Engineer: The target is a TMF family protein from Sphingobacteriaceae, possibly a single domain of it: MSANYFKARKTLDFKPHPFSIGTIKGVPSGYEDNHFLLKIYGLKREVLGDYYQYHLEYYLSGRNRSEKEFFSHVWHIASDRIDYFKGQSPYSSKHPLYVSNIGKLNEFLDFLAPLDKWNIRPNDLLIKEKDGEIMKLRAELETLQKKLADLEKYEVSVKPMVQDEHLPTFIDLLQQMKNLTLPNGRKLLISDHESPYYKMVSKYFVYNGKDIPVNTVRNYFVQKDPKDSMKGVKIPADKKLFQIIPIKQD

The starting design is a 69-residue minibinder: GIDDSDFMEEIAEMFKQMANSSLFDKSAVREQIKAFIRNTQFTDPAGKKVLKELKKILKELDEDEKKKK

This is the structural model for those sequences.
């Protein structure tokens, strides 16, 4: 009597909650677990949590009762029932029913698994789950390490230094290179975006012994728009010291 | 042993509750009832009464399924 785990239909209740166990006559002694499990075979997967909570709330309303005790009981009765069905002959005419019931009970155990705060489930199952998590994390780590290695392929230990006062001079040359055309009129460098050019300067060159901030270089590539808060920087005429001239083809 | 036939009268009432609730998959309930009927002997008068009730529940589930078409 003190270990009644499941909320039973009240005697003569003609509109019982669908989760309640038993019939209008009640629950025969010793059949409470069978009634609880029978409903699992037909419950929709999305309501298994509500079914668990409905009976858990009932159980917890008694004195000296804990969720650990309720979880342990429902885990063991579902597991034991699966073992019972697996122990039956595969040639029995009941075999398709047993396979279906095992499937439904496994759905319930899958719902229960993340709720196990007490490590009640068998140790080899817990180890198997952790091994699966380790394999997944190792695969993710491998993927990230390959991405990092690809990025590091283009890192350099020594960067060329742009001569003092001549960062604009260097950027002017880069802008000239960007706009070069081949003899047939096609561009030498094809890009829909400015960022490869100014990111290249920031990544591979230093100025005044320091890394060049990407926004400093970007400002030379941004067209000034009177309505835009973004500022462009003109290259001073006295810093435009070189001109790239195509070689004359015969 | 936890054979479902051990509480045969209770099973029919439980299947009726499940068949009448939106919380249960009506297709799953139908297949559970069909399998139970195929695999249980209903030889005594109480068993024959349970079988009659189970067939009534199946007929109602089949009619509900046809109305959706």
């Amino acid at each position: 009597m003190s270990a009644n785990y499941f909320k039973a239909r009240k005697t003569l209740d003609f509109k019982p909650h669908p989760f309640s166990i038993g019939t209008i006559k009640g629950v025969p002694s010793g059949y409470e677990d069978n009634h609880f499990l029978l409903k699992i075979y037909g419950l929709k997967r999305e309501v298994l949590g509500d079914y668990y909570q409905y009976h858990l709330e009932y159980y917890l309303s008694g004195r000296n009762r804990s969720e650990k005790e309720f979880f342990s009981h429902v885990w063991h009765i579902a597991s034991d029932r699966i073992d019972y069905f697996k122990g039956q002959s595969p040639y029995s005419s009941k075999h398709p029913l047993y396979v279906s019931n095992i499937g439904k009970l496994n759905e319930f155990l899958d719902f229960l698994a993340p709720l196990d705060k007490w490590n009640i489930r068998p140790n080899d199952l817990l180890i198997k789950e952790k091994d699966g998590e380790i394999m997944k994390l190792r695969a993710e780590l491998e993927t990230l390490q390959k991405k990092l290695a690809d990025l590091e392929k283009y890192e350099v230990s020594v960067k060329p230094m742009v001569q003092d006062e001549h960062l604009p001079t260097f950027i002017d040359l880069l802008q000239q290179m960007k706009n070069l055309t081949l003899p047939n009129g096609r561009k030498l460098l094809i890009s829909d975006h400015e960022s490869p050019y100014y990111k290249m300067v920031s990544k591979y060159f230093v100025y005044n012994g320091k890394d060049i901030p990407v926004n400093t270089v970007r400002n030379y590539f941004v067209q000034k728009d009177p309505k835009d808060s973004m500022k462009g920087v003109k290259i001073p005429a006295d810093k435009k010291l070189f001109q790239i001239i195509p070689i004359k083809q015969d | 042993g936890i054979d479902d036939s051990d509480f045969m009268e209770e099973i029919a009432e439980m299947f009726k509750q499940m068949a009448n609730s939106s919380l249960f998959d009506k297709s799953a309930v139908r297949e559970q009832i069909k399998a139970f009927i195929r695999n249980t002997q209903f030889t005594d008068p109480a068993g024959k009464k349970v079988l009659k009730e189970l067939k009534k529940i199946l007929k109602e589930l089949d009619e509900d399924e046809k109305k959706k078409k």

How does it sit?

Analyst: Its first helix lays Phe7, Met14 and Phe15 against a target helix carrying His35, Leu38 and Lys39. The binder loop that follows makes backbone hydrogen bonds with target Gly42 and Lys44, and the second helix reaches target Tyr41, Lys94 and Asn101. All structures and binding effects here are computed, not measured.

Engineer: Binder Glu10 lies against target Thr23, Pro28 and His35, and binder Leu23 against target Pro18 and Phe19. Do E10K and L23F make a better binder?

Analyst: No, a worse one is predicted. Phe23 adds target Val47, but Lys10 loses target His35, and the binder's N-terminal end sheds contacts, including a salt bridge to target Lys94. The charge reversal may unsettle the first helix, though either mutation could be responsible.

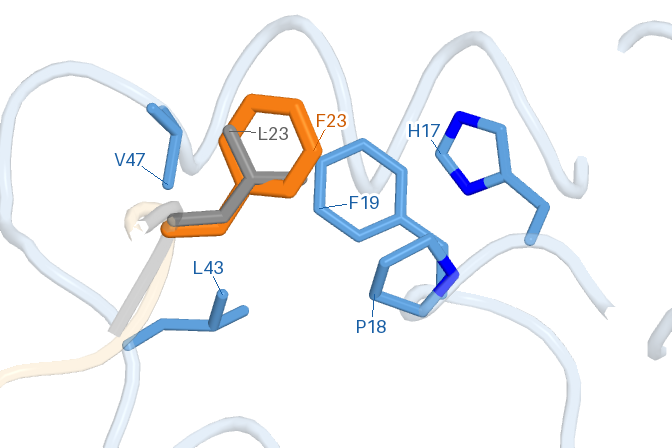
L23F near target Pro18, Phe19 and Val47, with the old side chain gray, the new one orange and target residues blue. Here and below, any dashes link polar atoms that lie close in one sampled model; a bond that most other predictions lack is treated as absent in the text.

Engineer: Binder Gln17 hydrogen-bonds to target Gly22 and Lys39, while binder Phe24 rests on target Lys39, Gly42 and Leu43. Is complex formation favoured or disfavoured by Q17H with F24S?

Analyst: Strongly disfavoured, in the prediction. No reliable bound arrangement emerges. Serine probably leaves a gap where the ring sat, and histidine may not reproduce glutamine's hydrogen bonds.

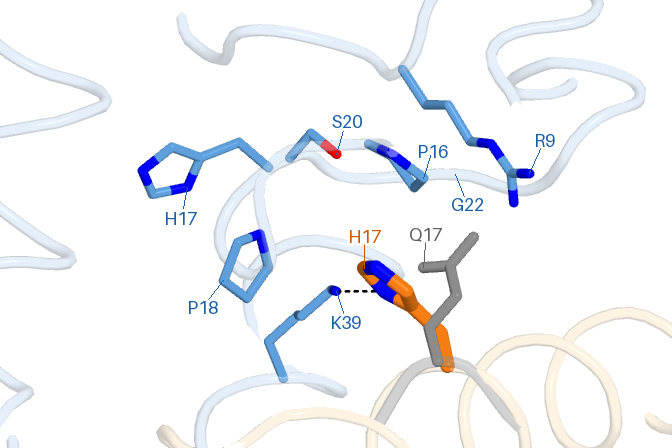
Q17H near target Pro18, Gly22 and Lys39.

Engineer: Binder Asp3 forms a salt bridge with target Lys94. Is binding lower or higher after D3E plus F24Y, which alters that same loop ring?

Analyst: Neither; predicted binding is essentially the same. Glu3 keeps the bridge, and Tyr24 adds a hydrogen bond to the backbone of target Pro18. Binder Ile2 and Asp6 lose contacts, perhaps offsetting that. The starting design remains the baseline.

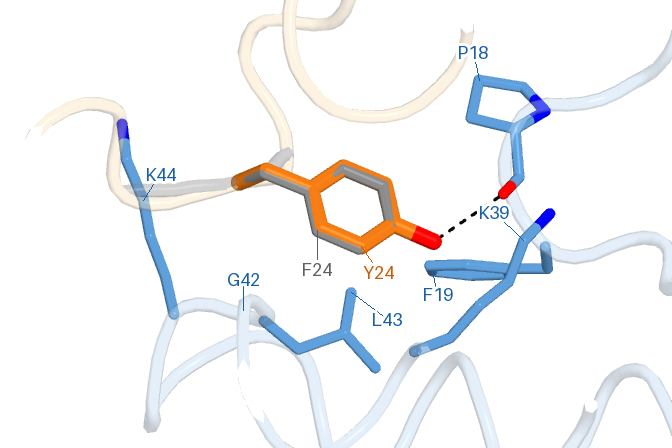
F24Y among target Pro18, Lys39, Gly42 and Leu43.

Engineer: Binder Gln32 touches target Tyr41 and hydrogen-bonds to Asn101; binder Asn39 hydrogen-bonds to target Ser93 and touches Lys94. Do Q32A and N39E improve the binder?

Analyst: No, it is predicted to be far worse. Its placement becomes uncertain. Both amides are gone, so the second helix plausibly loses its polar anchors.

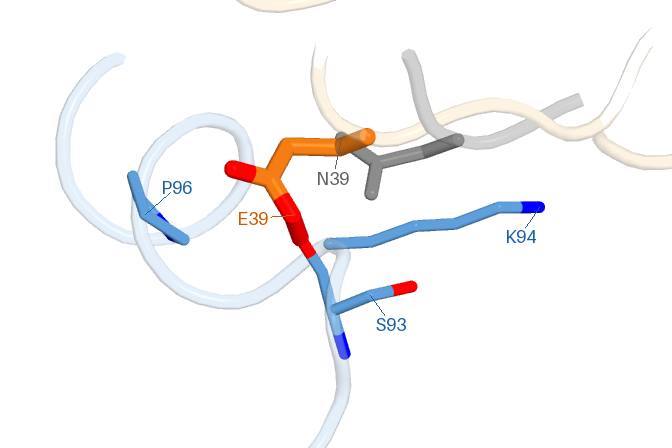
N39E beside target Ser93, Lys94 and Pro96.

Engineer: Binder Glu13 pairs with target Arg9, and binder Met14 lies across target His35, Leu38 and Lys39. Do E13G and M14D favour or disfavour the complex?

Analyst: They favour it, as modelled, and this design becomes the baseline. Gly13 gives up the salt bridge, but Asp14 keeps methionine's neighbours and hydrogen-bonds to target His35 and the Gly22 backbone. A short carboxylate seems to suit this polar spot beside a lysine, although neither mutation appears alone.

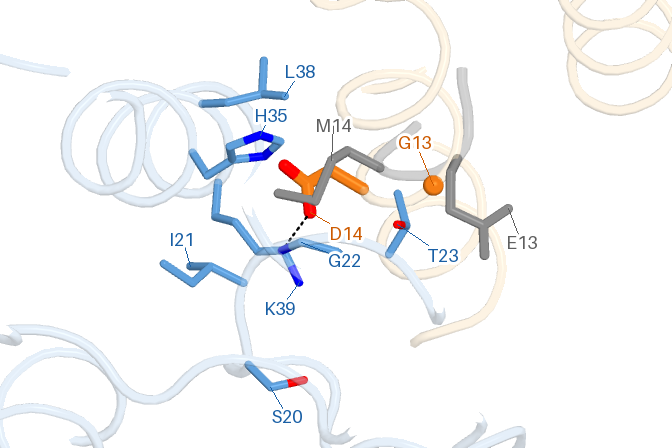
M14D and E13G near target Gly22, Thr23, His35 and Lys39.

Engineer: Binder Glu10 still meets target Thr23, Pro28 and His35, and binder Ile11 touches target Leu38. Is binding lower or higher after E10D and I11M?

Analyst: About the same is expected, so neither is kept. Asp10 adds a hydrogen bond to target Thr23, and Met11 stays on Leu38. Both mutations preserve the side chain's character, which may be why little changes.

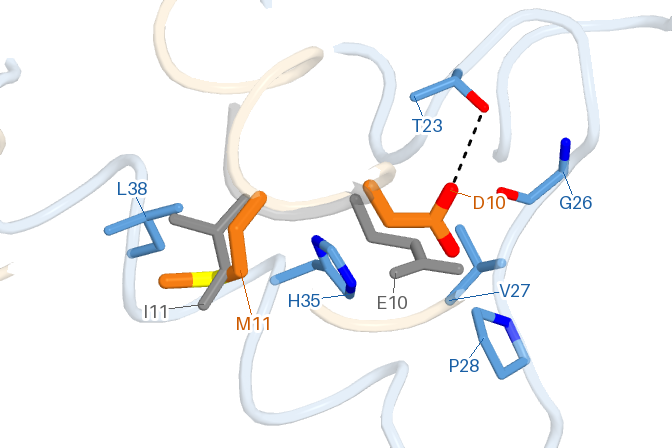
E10D and I11M near target Thr23, Pro28, His35 and Leu38.

Engineer: E10Y replaces that same glutamate, and F24L replaces the ring on target Lys39, Gly42 and Leu43. Is this a better binder?

Analyst: No, a much worse one, by prediction. It finds no dependable position on the target. Leucine may fill the ring's space poorly, or tyrosine may be too bulky at position 10.

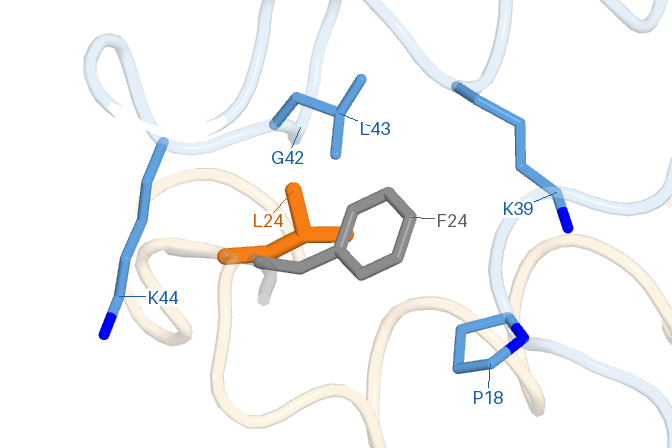
F24L, laid onto the earlier design's pose, near target Lys39, Gly42 and Leu43.

Engineer: Binder Glu9 only grazes target Thr23 and Lys25, as binder Ala28 does target Tyr41 and Gly42. Is complex formation favoured or disfavoured by E9L and A28D?

Analyst: Neither; computed formation is about unchanged, and the baseline stays. Leu9 remains peripheral, while Asp28 gains a salt bridge to target Lys104. Such a pair at the rim may earn little because water competes for both charges.

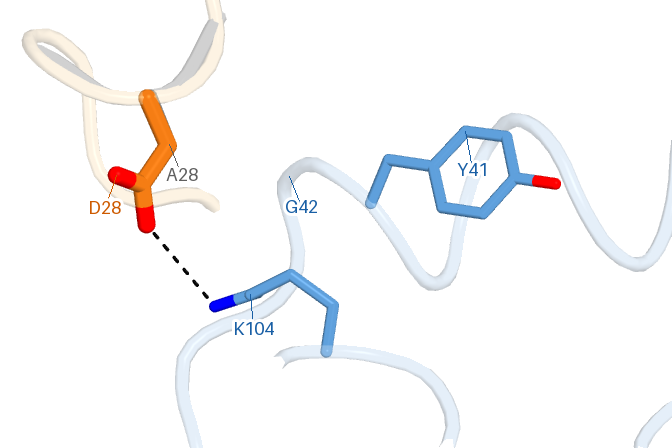
A28D near target Tyr41, Gly42 and Lys104.

Engineer: Binder Ile11 sits on target Leu38, and binder Asp25 bonds backbone to backbone with target Gly42. Does binding fall or rise with I11L and D25G?

Analyst: Predicted binding falls sharply. There is no trustworthy complex to inspect. Glycine could still make that backbone bond, but its flexibility may loosen the loop; leucine's different shape could also contribute.

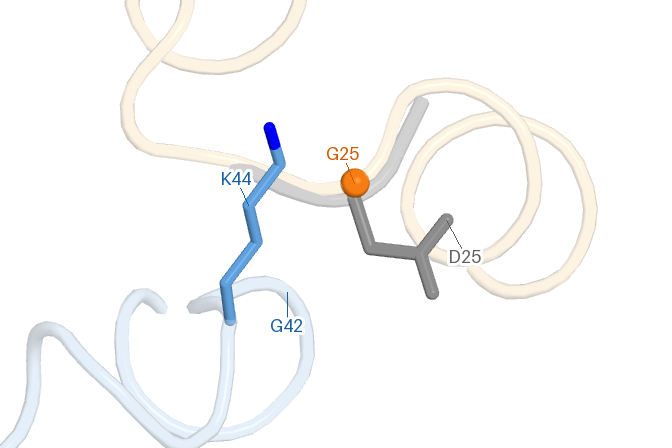
D25G beside target Gly42 and Lys44.

Engineer: Now E10D and F24Y come together, at the glutamate on target Thr23, Pro28 and His35 and the ring on target Lys39, Gly42 and Leu43. Do they make a better binder?

Analyst: Yes, they are predicted to, and both join the baseline. Asp10 keeps the same neighbours, while Tyr24 retains the ring's packing and hydrogen-bonds to the backbone of target Pro18. That hydroxyl plausibly secures the loop. Still, each mutation was earlier part of a neutral pair, so neither gets sole credit.

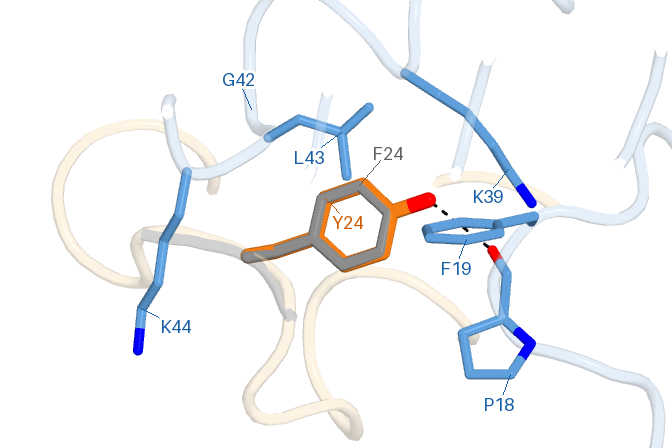
F24Y beside target Pro18, Phe19, Lys39 and Leu43.

Engineer: Binder Glu31 has no stable target contact, while its neighbour Gln32 holds target Tyr41 and Asn101. Is the complex favoured or disfavoured by E31L and Q32N?

Analyst: Heavily disfavoured, as computed. Leu31 merely brushes target Ser100, and Asn32 loses the Asn101 hydrogen bond and hardly reaches Tyr41. The amide is probably one carbon too short.

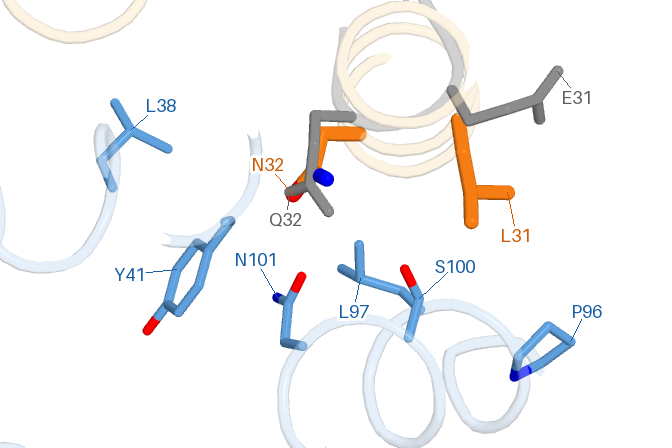
Q32N and E31L near target Tyr41, Ser100 and Asn101.

Engineer: Binder Tyr24 bonds to target Pro18, and binder Gln32 to target Asn101. Is binding lower or higher after Y24W and Q32L?

Analyst: Lower, in the prediction. Both hydrogen bonds vanish, the binder shifts, and its Phe7 leaves target Tyr31, Asn34 and His35. Trp24 and Leu32 still touch the target, suggesting that packing alone doesn't replace those directional bonds.

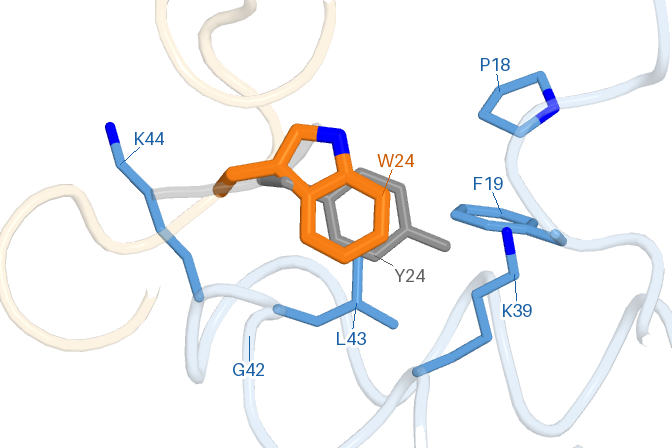
Y24W among target Pro18, Lys39, Gly42 and Leu43.

Engineer: In the baseline, binder Phe7 nestles against target Tyr31, Asn34 and His35. Does F7T improve the binder when paired with Q32V, at the glutamine facing target Asn101?

Analyst: No, the forecast is far worse. No convincing docking results. Small branched side chains probably supply neither the ring's surface nor glutamine's reach.

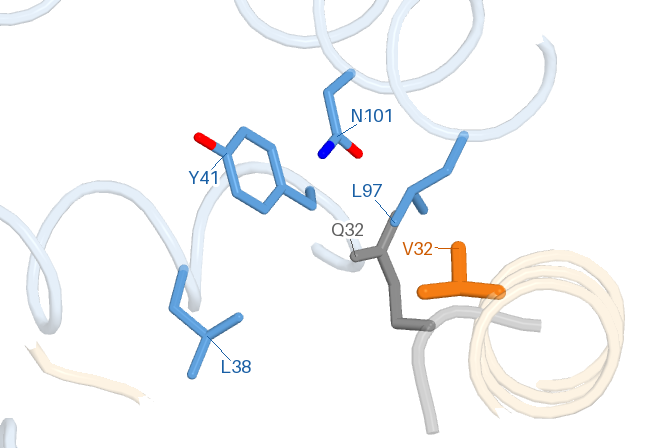
Q32V near target Tyr41, Leu97 and Asn101.

Engineer: F7Y changes that same ring, and I11M changes the isoleucine on target Leu38. Is complex formation favoured or disfavoured?

Analyst: Favoured, as modelled, and both are carried forward. Tyr7 lies on target Tyr31 and His35, and Met11 spans target His35 and Leu38. Binder Asp6 gains a salt bridge to target Lys25, while binder Asp10 trades target Pro28 and His35 for Arg9 and Gly22. The first helix may be seating better. I11M brought no gain in its earlier pairing, so tyrosine or the combination may matter.

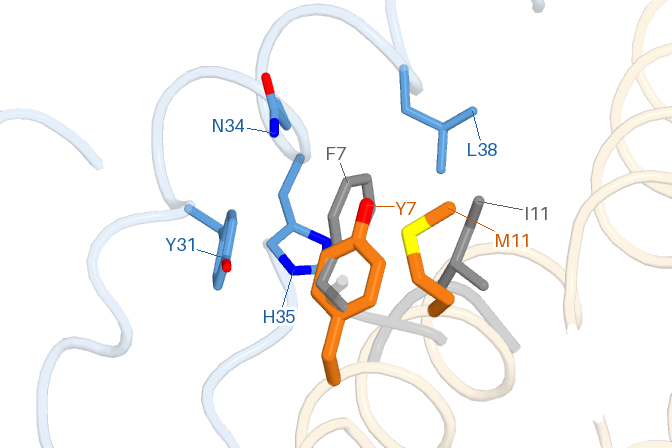
F7Y and I11M against target Tyr31, Asn34, His35 and Leu38.

Engineer: Binder Leu23 covers target Pro18, Phe19 and Val47, and it and binder Asp25 make backbone bonds to target Lys44 and Gly42, respectively. Is binding lower or higher after L23E and D25E?

Analyst: Much lower, by prediction. The loop keeps its contacts, so they don't explain the drop, though binder Asp10 and Asp14 lose their bonds to target Arg9. One likely cost is pressing the charge of Glu23 against a hydrophobic patch.

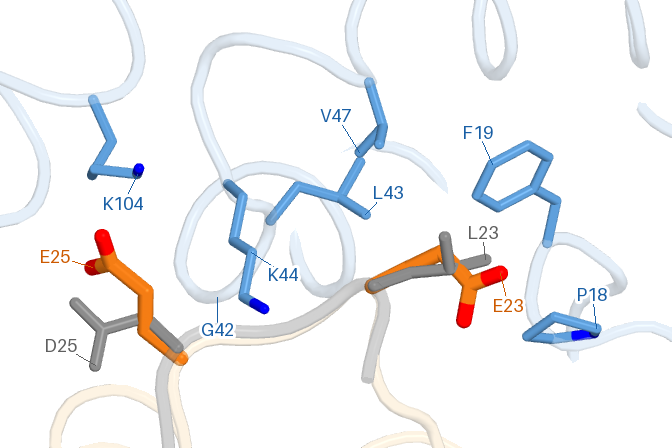
L23E and D25E near target Pro18, Phe19, Gly42, Lys44 and Val47.

Engineer: Binder Tyr7 touches target Tyr31 and His35. Binder Gln17 now hydrogen-bonds to target Arg9, Ser20, Lys39 and the His17 backbone. Do Y7F and Q17M make a better binder?

Analyst: No, a far worse one is expected. Met17 only leans on target Pro16 and Pro18, and Phe7 loses target His35. Earlier baselines tolerate phenylalanine, so losing glutamine's network is probably the larger cost.

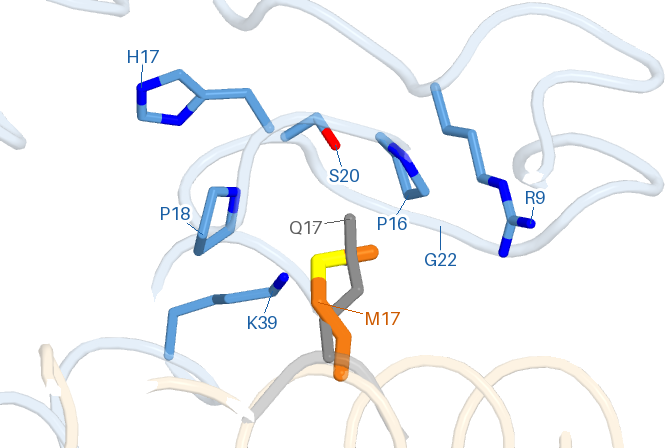
Q17M among target Arg9, Pro16, Pro18, Ser20 and Lys39.

Engineer: Which design comes out best overall?

Analyst: The one carrying F7Y, E10D, I11M, E13G, M14D and F24Y. It is predicted to bind far better than the start, with a confidently modelled interface: GIDDSDYMEDMAGDFKQMANSSLYDKSAVREQIKAFIRNTQFTDPAGKKVLKELKKILKELDEDEKKKK

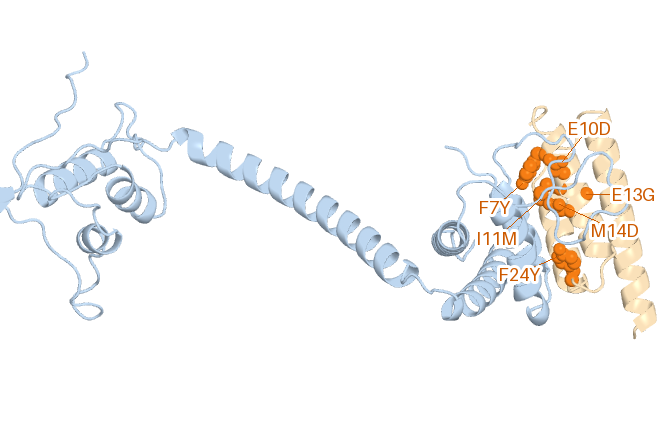
The whole final complex, with the target pale blue, the binder pale orange and side chains that differ from the start as orange spheres.

Engineer: What does this target want from a binder?

Analyst: Along the binder's first helix, the predictions favour an aromatic ring at 7 and hydrophobic side chains at 11, 15 and 18, covering target Tyr31, His35 and Leu38. Beside these they favour aspartates at 6, 10 and 14 and glutamine at 17, meeting target Arg9, Lys25, Lys39 and nearby backbone.

In the binder's loop, they favour leucine at 23, tyrosine at 24 and aspartate at 25, with backbone bonds to target Gly42 and Lys44. On the second helix, they favour glutamine at 32, long enough to bond to target Asn101, with asparagine retained at 39 by target Lys94.

Because mutations come in pairs, individual blame is an inference. With that caution, the predictions argue against losing the ring at 7 or 24, enlarging 24 to tryptophan, replacing either interface glutamine, or placing lysine or tyrosine at 10, a negative charge at 23 or glycine at 25.